# A nanobody against 3-oxoacyl-[acyl-carrier protein] reductase

On its target, 3-oxoacyl-[acyl-carrier protein] reductase, this nanobody covers a surface of loops and helices that includes a glycine-rich stretch, a group of aromatic and aliphatic side chains, and several charged residues. All structures and binding outcomes here come from computation, not measurement.

Target sequence: MRVAIVTGAAAGIGAATAARLLADGFHVCTVDRAEADAPAHENRLDLVEDLVDPAAPARIVGAVLERFGRVDVLVNNAGVGGARAVHETDDAGWSRIIETNLTTAFRMSREVLPDMLARGAGCIIHVASIFGLVGWRNNAAYAASKAGIDGLTRQMTADYAPRGIRVNAVAPGLILTTMTERLLTDAVYRELILQGTPVGRAGDVRDVANVIAFLASDDAAFVCGQTIAVDGGWTAARVRNSE

Starting binder: QVQLQESGGGLVQAGGSLRLSCAASERTLGEYNVGWFRQGPGKEREFAAAITNMLGFTYYADSVKGRFTISRDNDKNTVYLQMNSLKPDDTAVYYCAATAREFSDRVGKPKSWDYWGQGTQVTVSS

A model of the two together, with the target as the first chain:
């Protein structure tokens, strides 16, 4: 039975990913600062942890190894946003975003790798962002942290692909849920989604979870070192959508 | 860690307007998604409005849509809730909340928000 750890898993993409991997037959450990809000499941271990605590990865992986005996997949999804230009970003704001989005992914990856290396098999998937691929106003630290994920993905591939461990990233675009879309009334949504997203809609968290599940599967055996945009074409093309 | 302070509450006649402010003292509020929740007498705390940190999307509960407007002024490090056409049912303690987590289908749930202000009372008389 394959075992996955999903960080940032109490909501959003992380929760959808955990649910999808459970449905695929994985034992799943969820990690979030918030308590999980899903029904109990015998194949799920829900941990409340703050990943910026340097000791948290050892507690998490120790618990997973004790409960499930192995780690086959790590999904590094935990993250925070930021909305400041470079000259408006103080050192504390910069450091918080870099630590939460990049350093925690590094720490969790470092912690699962001894088990994966001993077995000669594993899969690490980082959740990046289209804003690490294409520039956008007022997100300097966020963009840097997510571009750093892309670099880490390629570097880890060089070290670990020869050892049977695949490392990839997904770069989600504009992802909304049915509930979030119902609450949204902003004309900015219409311009950004209809003007900027070739498919003419925001993505759903399941759109991203499906790609993560593919990357975790044997069907992705020859996919290594890639950052795959899951963005409805946002990074790839410009179109003028009719209404 | 973020400390949030609400201001602008008070007593207003039905049909009137108030503007609530939410400020942070130690960190730039523009790095956070900011939301307003309210708790009426004998009721649970409920979502009213939110604004995202990156794209500036705004979200509104059905009960306030069209009457309330959330906005952000990064120069003043402040988020505002403009409340127009107030009704007695809008009487509540209004709480500012903030999170750096990405938005999800749980934005209406108080548990999805990491930091909270002390609240400011809004009373709408008939």
């Amino acid at each position: 039975m394959r075992v996955a750890i999903v960080t940032g898993a109490a909501a959003g993409i992380g929760a959808a990913t955990a649910a999808r991997l459970l449905a695929d037959g994985f034992h799943v450990c969820t990690v979030d600062r918030a308590e999980a809000d899903a029904p109990a499941h015998e194949n799920r271990l829900d941990l409340v942890e703050d990943l910026v605590d340097p000791a948290a990865p050892a507690r998490i992986v120790g618990a997973v190894l004790e409960r499930f005996g192995r780690v086959d997949v790590l999904v590094n999804n935990a993250g925070v946003g930021g909305a400041r230009a470079v000259h408006e970003t103080d050192d504390a704001g910069w450091s918080r975003i870099i630590e939460t989005n990049l350093t925690t992914a590094f720490r969790m990856s470092r912690e699962v790798l001894p088990d994966m290396l001993a077995r000669g098999a594993g899969c690490i998937i980082h959740v990046a962002s289209i804003f690490g691929l294409v520039g956008w106003r007022n997100n300097a630290a966020y963009a840097a942290s997510k571009a750093g994920i892309d670099g880490l993905t390629r570097q880890m591939t060089a070290d670990y692909a020869p050892r049977g461990i695949r490392v990839n990233a997904v770069a989600p675009g504009l992802i909304l849920t049915t509930m979030t879309e119902r609450l949204l009334t902003d004309a900015v949504y219409r311009e950004l989604i209809l003007q900027g997203t070739p498919v003419g809609r925001a993505g759903d968290v399941r759109d991203v979870a499906n790609v993560i599940a593919f990357l975790a599967s044997d069907d992705a055996a020859f996919v290594c070192g890639q950052t795959i945009a899951v963005d409805g074409g946002w990074t790839a093309a410009r179109v003028r959508n009719s209404e | 860690q973020v400390q949030l302070q609400e201001s602008g509450g008070g007593l207003v006649q039905a049909g009137g307007s108030l503007r609530l402010s939410c400020a942070a003292s130690e960190r730039t509020l523009g790095e956070y998604n900011v939301g307003w929740f309210r708790q009426g007498p004998g009721k649970e705390r409920e979502f009213a409005a939110a604004i995202t940190n990156m794209l500036g999307f705004t979200y509104y509960a059905d009960s306030v849509k069209g009457r309330f407007t959330i906005s952000r002024d990064n120069d003043k490090n402040t988020v505002y809730l403009q409340m127009n056409s107030l009704k007695p049912d809008d009487t509540a303690v209004y709480y500012c909340a903030a999170t750096a987590r990405e938005f999800s289908d749980r934005v209406g749930k108080p548990k999805s928000w990491d930091y909270w202000g002390q609240g400011t009372q809004v009373t709408v008389s008939s």

Numbering runs sequentially along each chain rather than following an antibody scheme. Every substitution is in the binder, whose binding loops are CDR1, CDR2 and CDR3. Each mutant is built from and compared with the current lead, the best design so far.

## CDR2 and its flanking loops

Q: What do glycine 30 to proline, glutamate 31 to lysine, phenylalanine 57 to leucine and arginine 106 to tyrosine do to predicted affinity?

A: They lower it sharply. Binder Glu31 and Arg106 originally form salt bridges with target Arg96 and Asp37, respectively, while Phe57 rests against target Leu184, Val188 and Leu192. The mutant cannot be placed reliably, plausibly because it removes both charge pairs and shrinks a hydrophobic side chain.

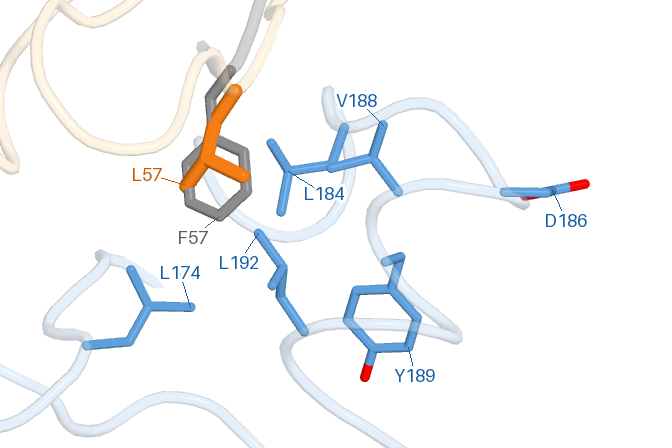
Phenylalanine 57 to leucine, with the old side chain gray, the new one orange, and target residues including Leu184, Val188 and Leu192 blue. In every panel, a dashed line is a polar contact in that particular model; only those that persist from model to model count as bonds in the text.

Q: Is combining phenylalanine 57 to tyrosine, threonine 58 to lysine and tyrosine 59 to valine an upgrade?

A: No, a large predicted downgrade. In the current lead, Thr58 hydrogen-bonds to target Asp186, and Tyr59 lies against target Thr180, Leu183 and Leu184. Changing three neighbours may spoil this fit, but no dependable bound structure emerges to show how.

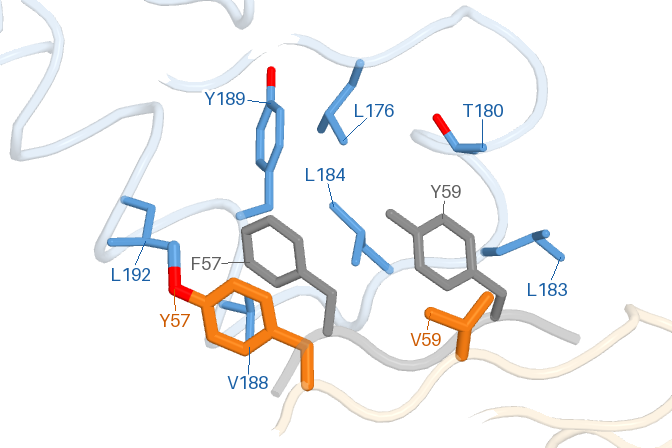
Phenylalanine 57 to tyrosine and tyrosine 59 to valine, near target Leu183, Leu184 and Val188.

Q: Do leucine 55 to phenylalanine, threonine 58 to glutamine and arginine 101 to tyrosine make the binder stickier?

A: No, it is predicted to be far less sticky. Binder Leu55 starts among target Phe131, Trp136, Leu174 and Leu192, and Arg101 sits near the like-charged target Arg33. The mutant's placement is uncertain, so its contacts cannot assign blame.

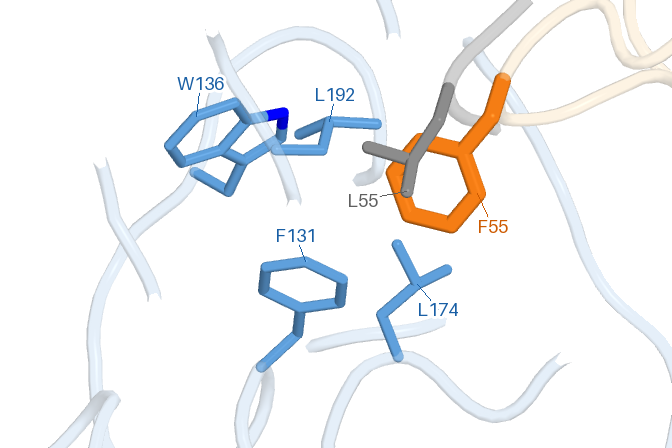
Leucine 55 to phenylalanine, with target Phe131, Trp136, Leu174 and Leu192.

Q: What happens to predicted affinity with arginine 27 to lysine, tyrosine 32 to phenylalanine, tyrosine 59 to aspartate and arginine 101 to isoleucine?

A: It falls steeply. Binder Arg27 and Tyr32 only graze the target, whereas Tyr59 lies on two target leucines. A charge there is probably costly, though the mutant gives no trustworthy complex to inspect.

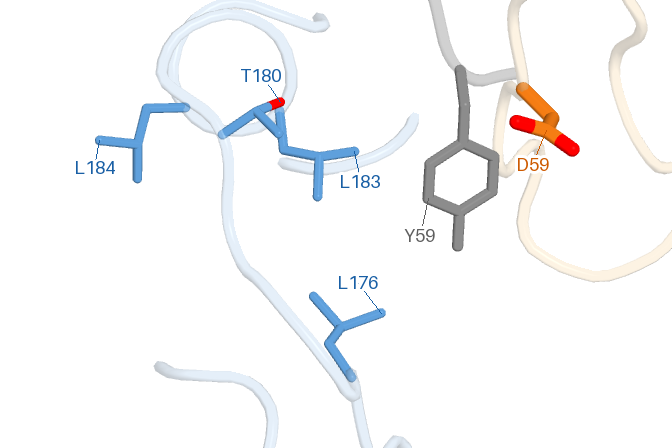
Tyrosine 59 to aspartate, beside target Thr180, Leu183 and Leu184.

Q: Are asparagine 53 to arginine, threonine 58 to isoleucine, arginine 101 to tryptophan and serine 104 to histidine an upgrade?

A: No, a large computed downgrade, so the starting design remains the current lead. Binder Asn53 fits against target Gly81, and Ser104 against target Ala11. Bulkier replacements may crowd these spots, but their contacts cannot be established.

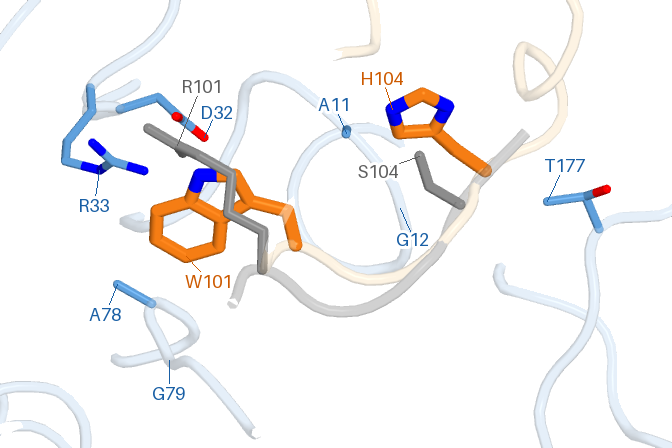
Arginine 101 to tryptophan and serine 104 to histidine, near target Ala11, Asp32 and Arg33.

Q: Do glycine 30 to tyrosine, leucine 55 to phenylalanine, valine 107 to proline and lysine 109 to arginine make the binder stickier?

A: Yes, stickier in the prediction, and all four carry forward. Tyr30 lies against target Ala83 and Arg84, which glycine scarcely reaches. Phe55 keeps leucine's four partners, Pro107 settles onto target Thr180, and Arg109 forms a salt bridge with target Asp37 where lysine has no steady partner. Together these apparently outweigh lost contacts between binder Thr28 and target Arg84, and binder Met54 and target Asn139.

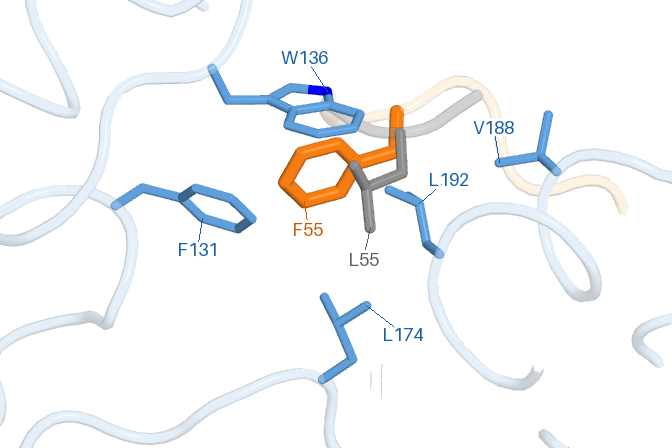
Leucine 55 to phenylalanine, among target Phe131, Trp136, Leu174 and Leu192.

## CDR3 and CDR2

Q: What does aspartate 105 to isoleucine do to predicted affinity?

A: It lowers it. Asp105 rests on target Thr177, which isoleucine merely brushes. Despite some new packing elsewhere, binder Tyr60 loses its backbone hydrogen bond to target Leu183 and Pro107 leaves target Thr180, suggesting a wider shift in fit.

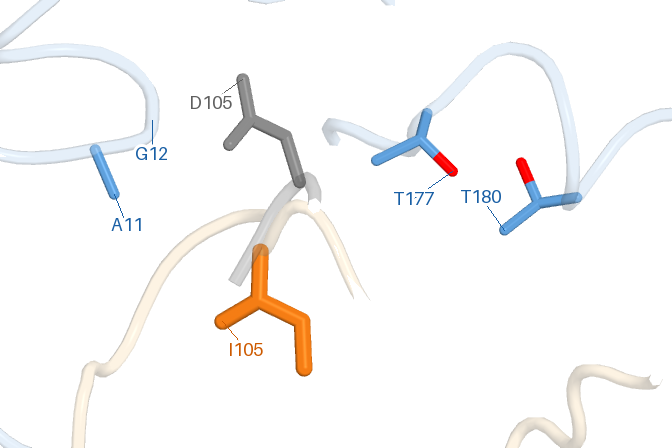
Aspartate 105 to isoleucine, near target Thr177 and Thr180.

Q: Is methionine 54 to isoleucine an upgrade?

A: No, a predicted downgrade. Both side chains meet target Gly81 and Tyr142, so local contacts do not explain it. Farther away, binder Asp75 approaches target Glu88, a possible source of repulsion.

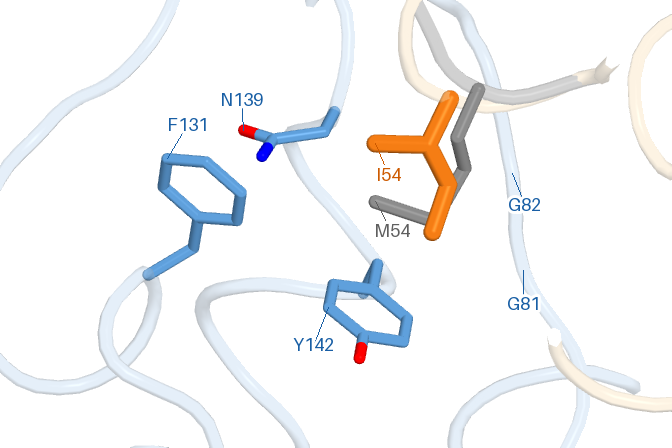
Methionine 54 to isoleucine, beside target Gly81, Phe131 and Tyr142.

Q: Does serine 104 to glycine make the binder stickier?

A: No, far less sticky as modelled. Light contacts with target Ala11 and Thr180 give way to equally light ones with target Gly12 and Thr177. Binder Pro107 loses its packing and Asp75 again nears target Glu88, but these changes hardly account for so large a drop.

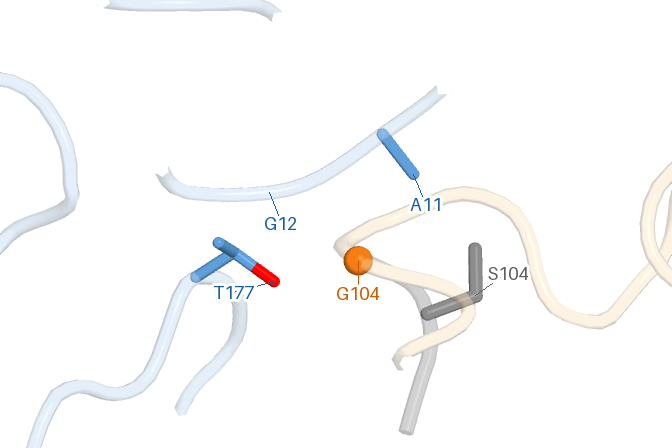
Serine 104 to glycine, with target Ala11, Gly12 and Thr177.

Q: What do phenylalanine 55 to proline, glycine 56 to serine and glutamate 102 to isoleucine do to predicted affinity?

A: They lower it. Pro55 lacks the phenyl ring's contact with target Trp136, and Ser56, like glycine, only skims the surface. Ile102 gains packing against target Gly79, Val80 and Tyr142, seemingly too little to compensate.

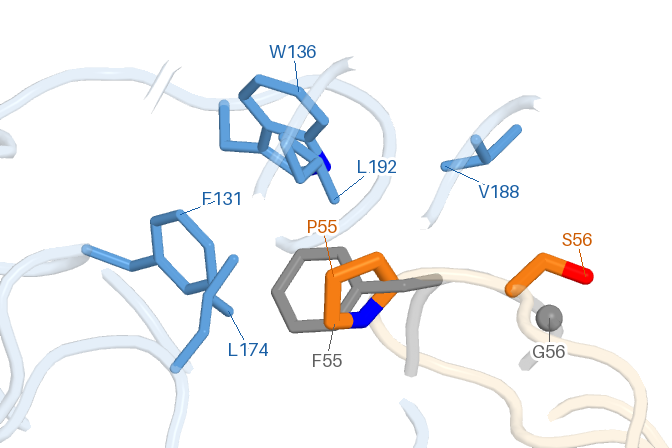
Phenylalanine 55 to proline and glycine 56 to serine, near target Phe131, Trp136 and Val188.

Q: Is combining methionine 54 to isoleucine, tyrosine 59 to isoleucine and aspartate 105 to isoleucine an upgrade?

A: Yes, a large predicted upgrade, and this mutant becomes the current lead. Ile54 adds target Phe131 to its partners, Ile59 keeps tyrosine's three, and Ile105 makes only glancing contact. Binder Phe55 trades target Leu192 for Ile130 and gains a backbone hydrogen bond to target Trp136, while binder Tyr60 loses its backbone bond.

The substitutions at 54 and 105 each hurt when made alone, so the gain probably depends on Ile59 or on how the three fit together.

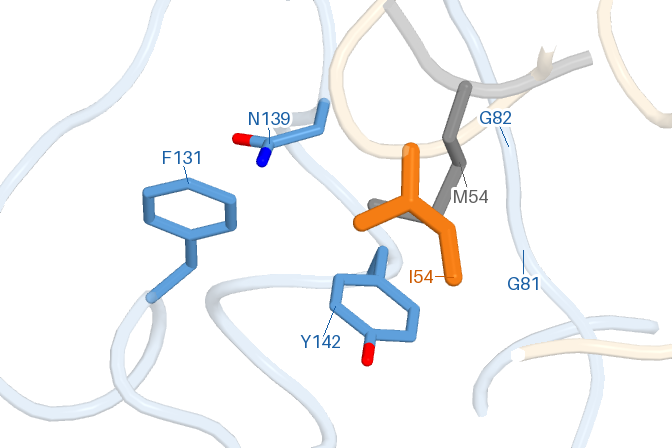
Methionine 54 to isoleucine, with target Gly81, Phe131 and Tyr142.

Q: Does serine 104 to glycine make this current lead stickier?

A: No, it is predicted to be about equally sticky, and serine stays. Ser104 grazes target Ala11 and Gly12, whereas glycine forms a backbone hydrogen bond with target Ile175. Binder Asn74 loses its hydrogen bond to target Glu88, perhaps offsetting that gain. A substitution's cost can thus depend on the surrounding sequence.

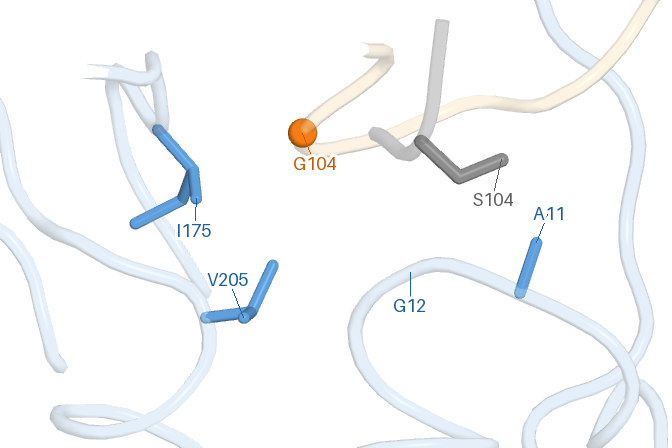
Serine 104 to glycine, near target Ala11, Gly12 and Ile175.

Q: What do isoleucine 54 to phenylalanine, phenylalanine 55 to leucine and glycine 56 to aspartate do to predicted affinity?

A: They lower it greatly. Phe55 nestles among target Ile130, Phe131, Trp136, Gly173, Leu174 and Trp234, while Leu55 reaches only target Trp136 and Arg137. Phe54 leaves target Gly81 and Tyr142. Asp56 gains a salt bridge to target Arg84, apparently a poor exchange for the lost packing.

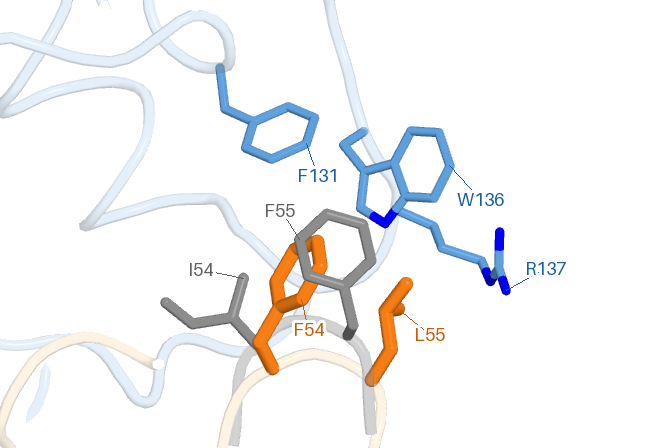
Phenylalanine 55 to leucine and isoleucine 54 to phenylalanine, with the old binder overlaid on the new pose beside target Phe131, Trp136 and Arg137.

## CDR1 and CDR2

Q: Are arginine 27 to glutamine, isoleucine 54 to tyrosine and phenylalanine 57 to valine an upgrade?

A: No, a large predicted downgrade. Gln27 removes a positive charge beside target Arg96, and Tyr54 adds hydrogen bonds to target Ser129 and Pro172 while leaving target Gly81. However, Phe57 spans target Leu176, Leu184, Val188 and Leu192, and valine retains only Leu192. That lost hydrophobic coverage may dominate.

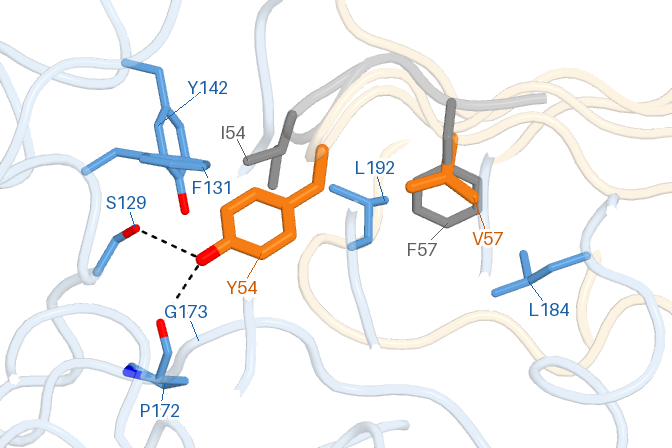
Isoleucine 54 to tyrosine and phenylalanine 57 to valine, with target Ser129, Pro172, Leu184 and Leu192.

Q: Does glutamate 31 to aspartate make the binder stickier?

A: Yes, it is predicted to be stickier, and the substitution is kept. Asp31 preserves glutamate's salt bridge to target Arg96 and adds one to target Arg84. It also touches target Gly82 and hydrogen-bonds to the backbone of target Ala83. Binder Tyr30 lets go of that alanine, but binder Arg27 now pairs with target Asp90. The shorter acid seems to fit this loop more closely.

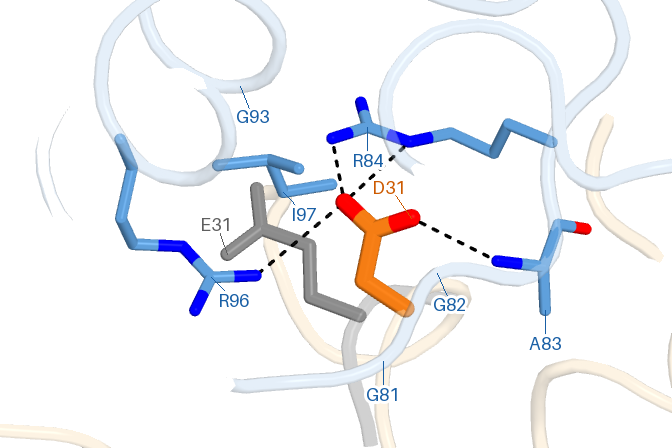
Glutamate 31 to aspartate, beside target Gly82, Ala83, Arg84 and Arg96.

## The whole interface

The best design is the Asp31 mutant, which also carries Tyr30, Ile54, Phe55, Ile59, Ile105, Pro107 and Arg109. It is predicted to bind far better than the start, with a confidently modelled interface.

Final binder: QVQLQESGGGLVQAGGSLRLSCAASERTLYDYNVGWFRQGPGKEREFAAAITNIFGFTIYADSVKGRFTISRDNDKNTVYLQMNSLKPDDTAVYYCAATAREFSIRPGRPKSWDYWGQGTQVTVSS

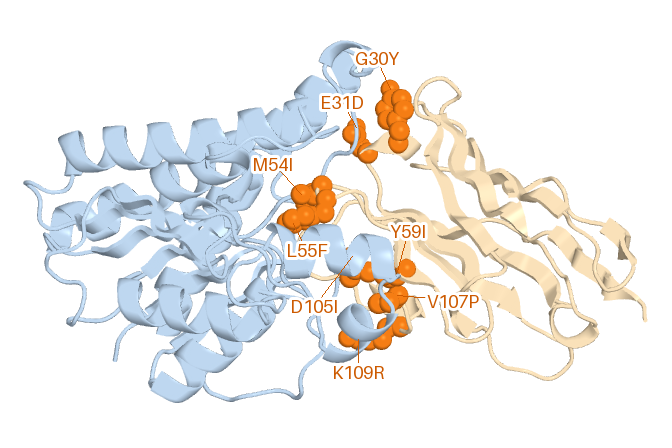
The final complex, with the target pale blue, the binder pale orange and side chains that differ from the start as orange spheres.

The predictions favor a hydrophobic CDR2: Ile54 and Phe55 against the target's aromatic residues, Phe57 across its leucine-rich patch, and Ile59 against target Leu183 and Leu184. Support for these comes from combinations rather than isolated gains. Around that core, they favor complementary charges, most clearly a short acid at binder position 31 between target Arg84 and Arg96. Binder Arg109 and Glu102 also pair with target Asp37 and Lys146, respectively.

The predictions disfavor combinations that shrink binder position 55 or 57, put an aromatic ring at 54, replace Thr58 or place an acid at 59. Glycine at 104 is neutral at best, and new polar contacts do not appear to repay a substantial loss of hydrophobic packing.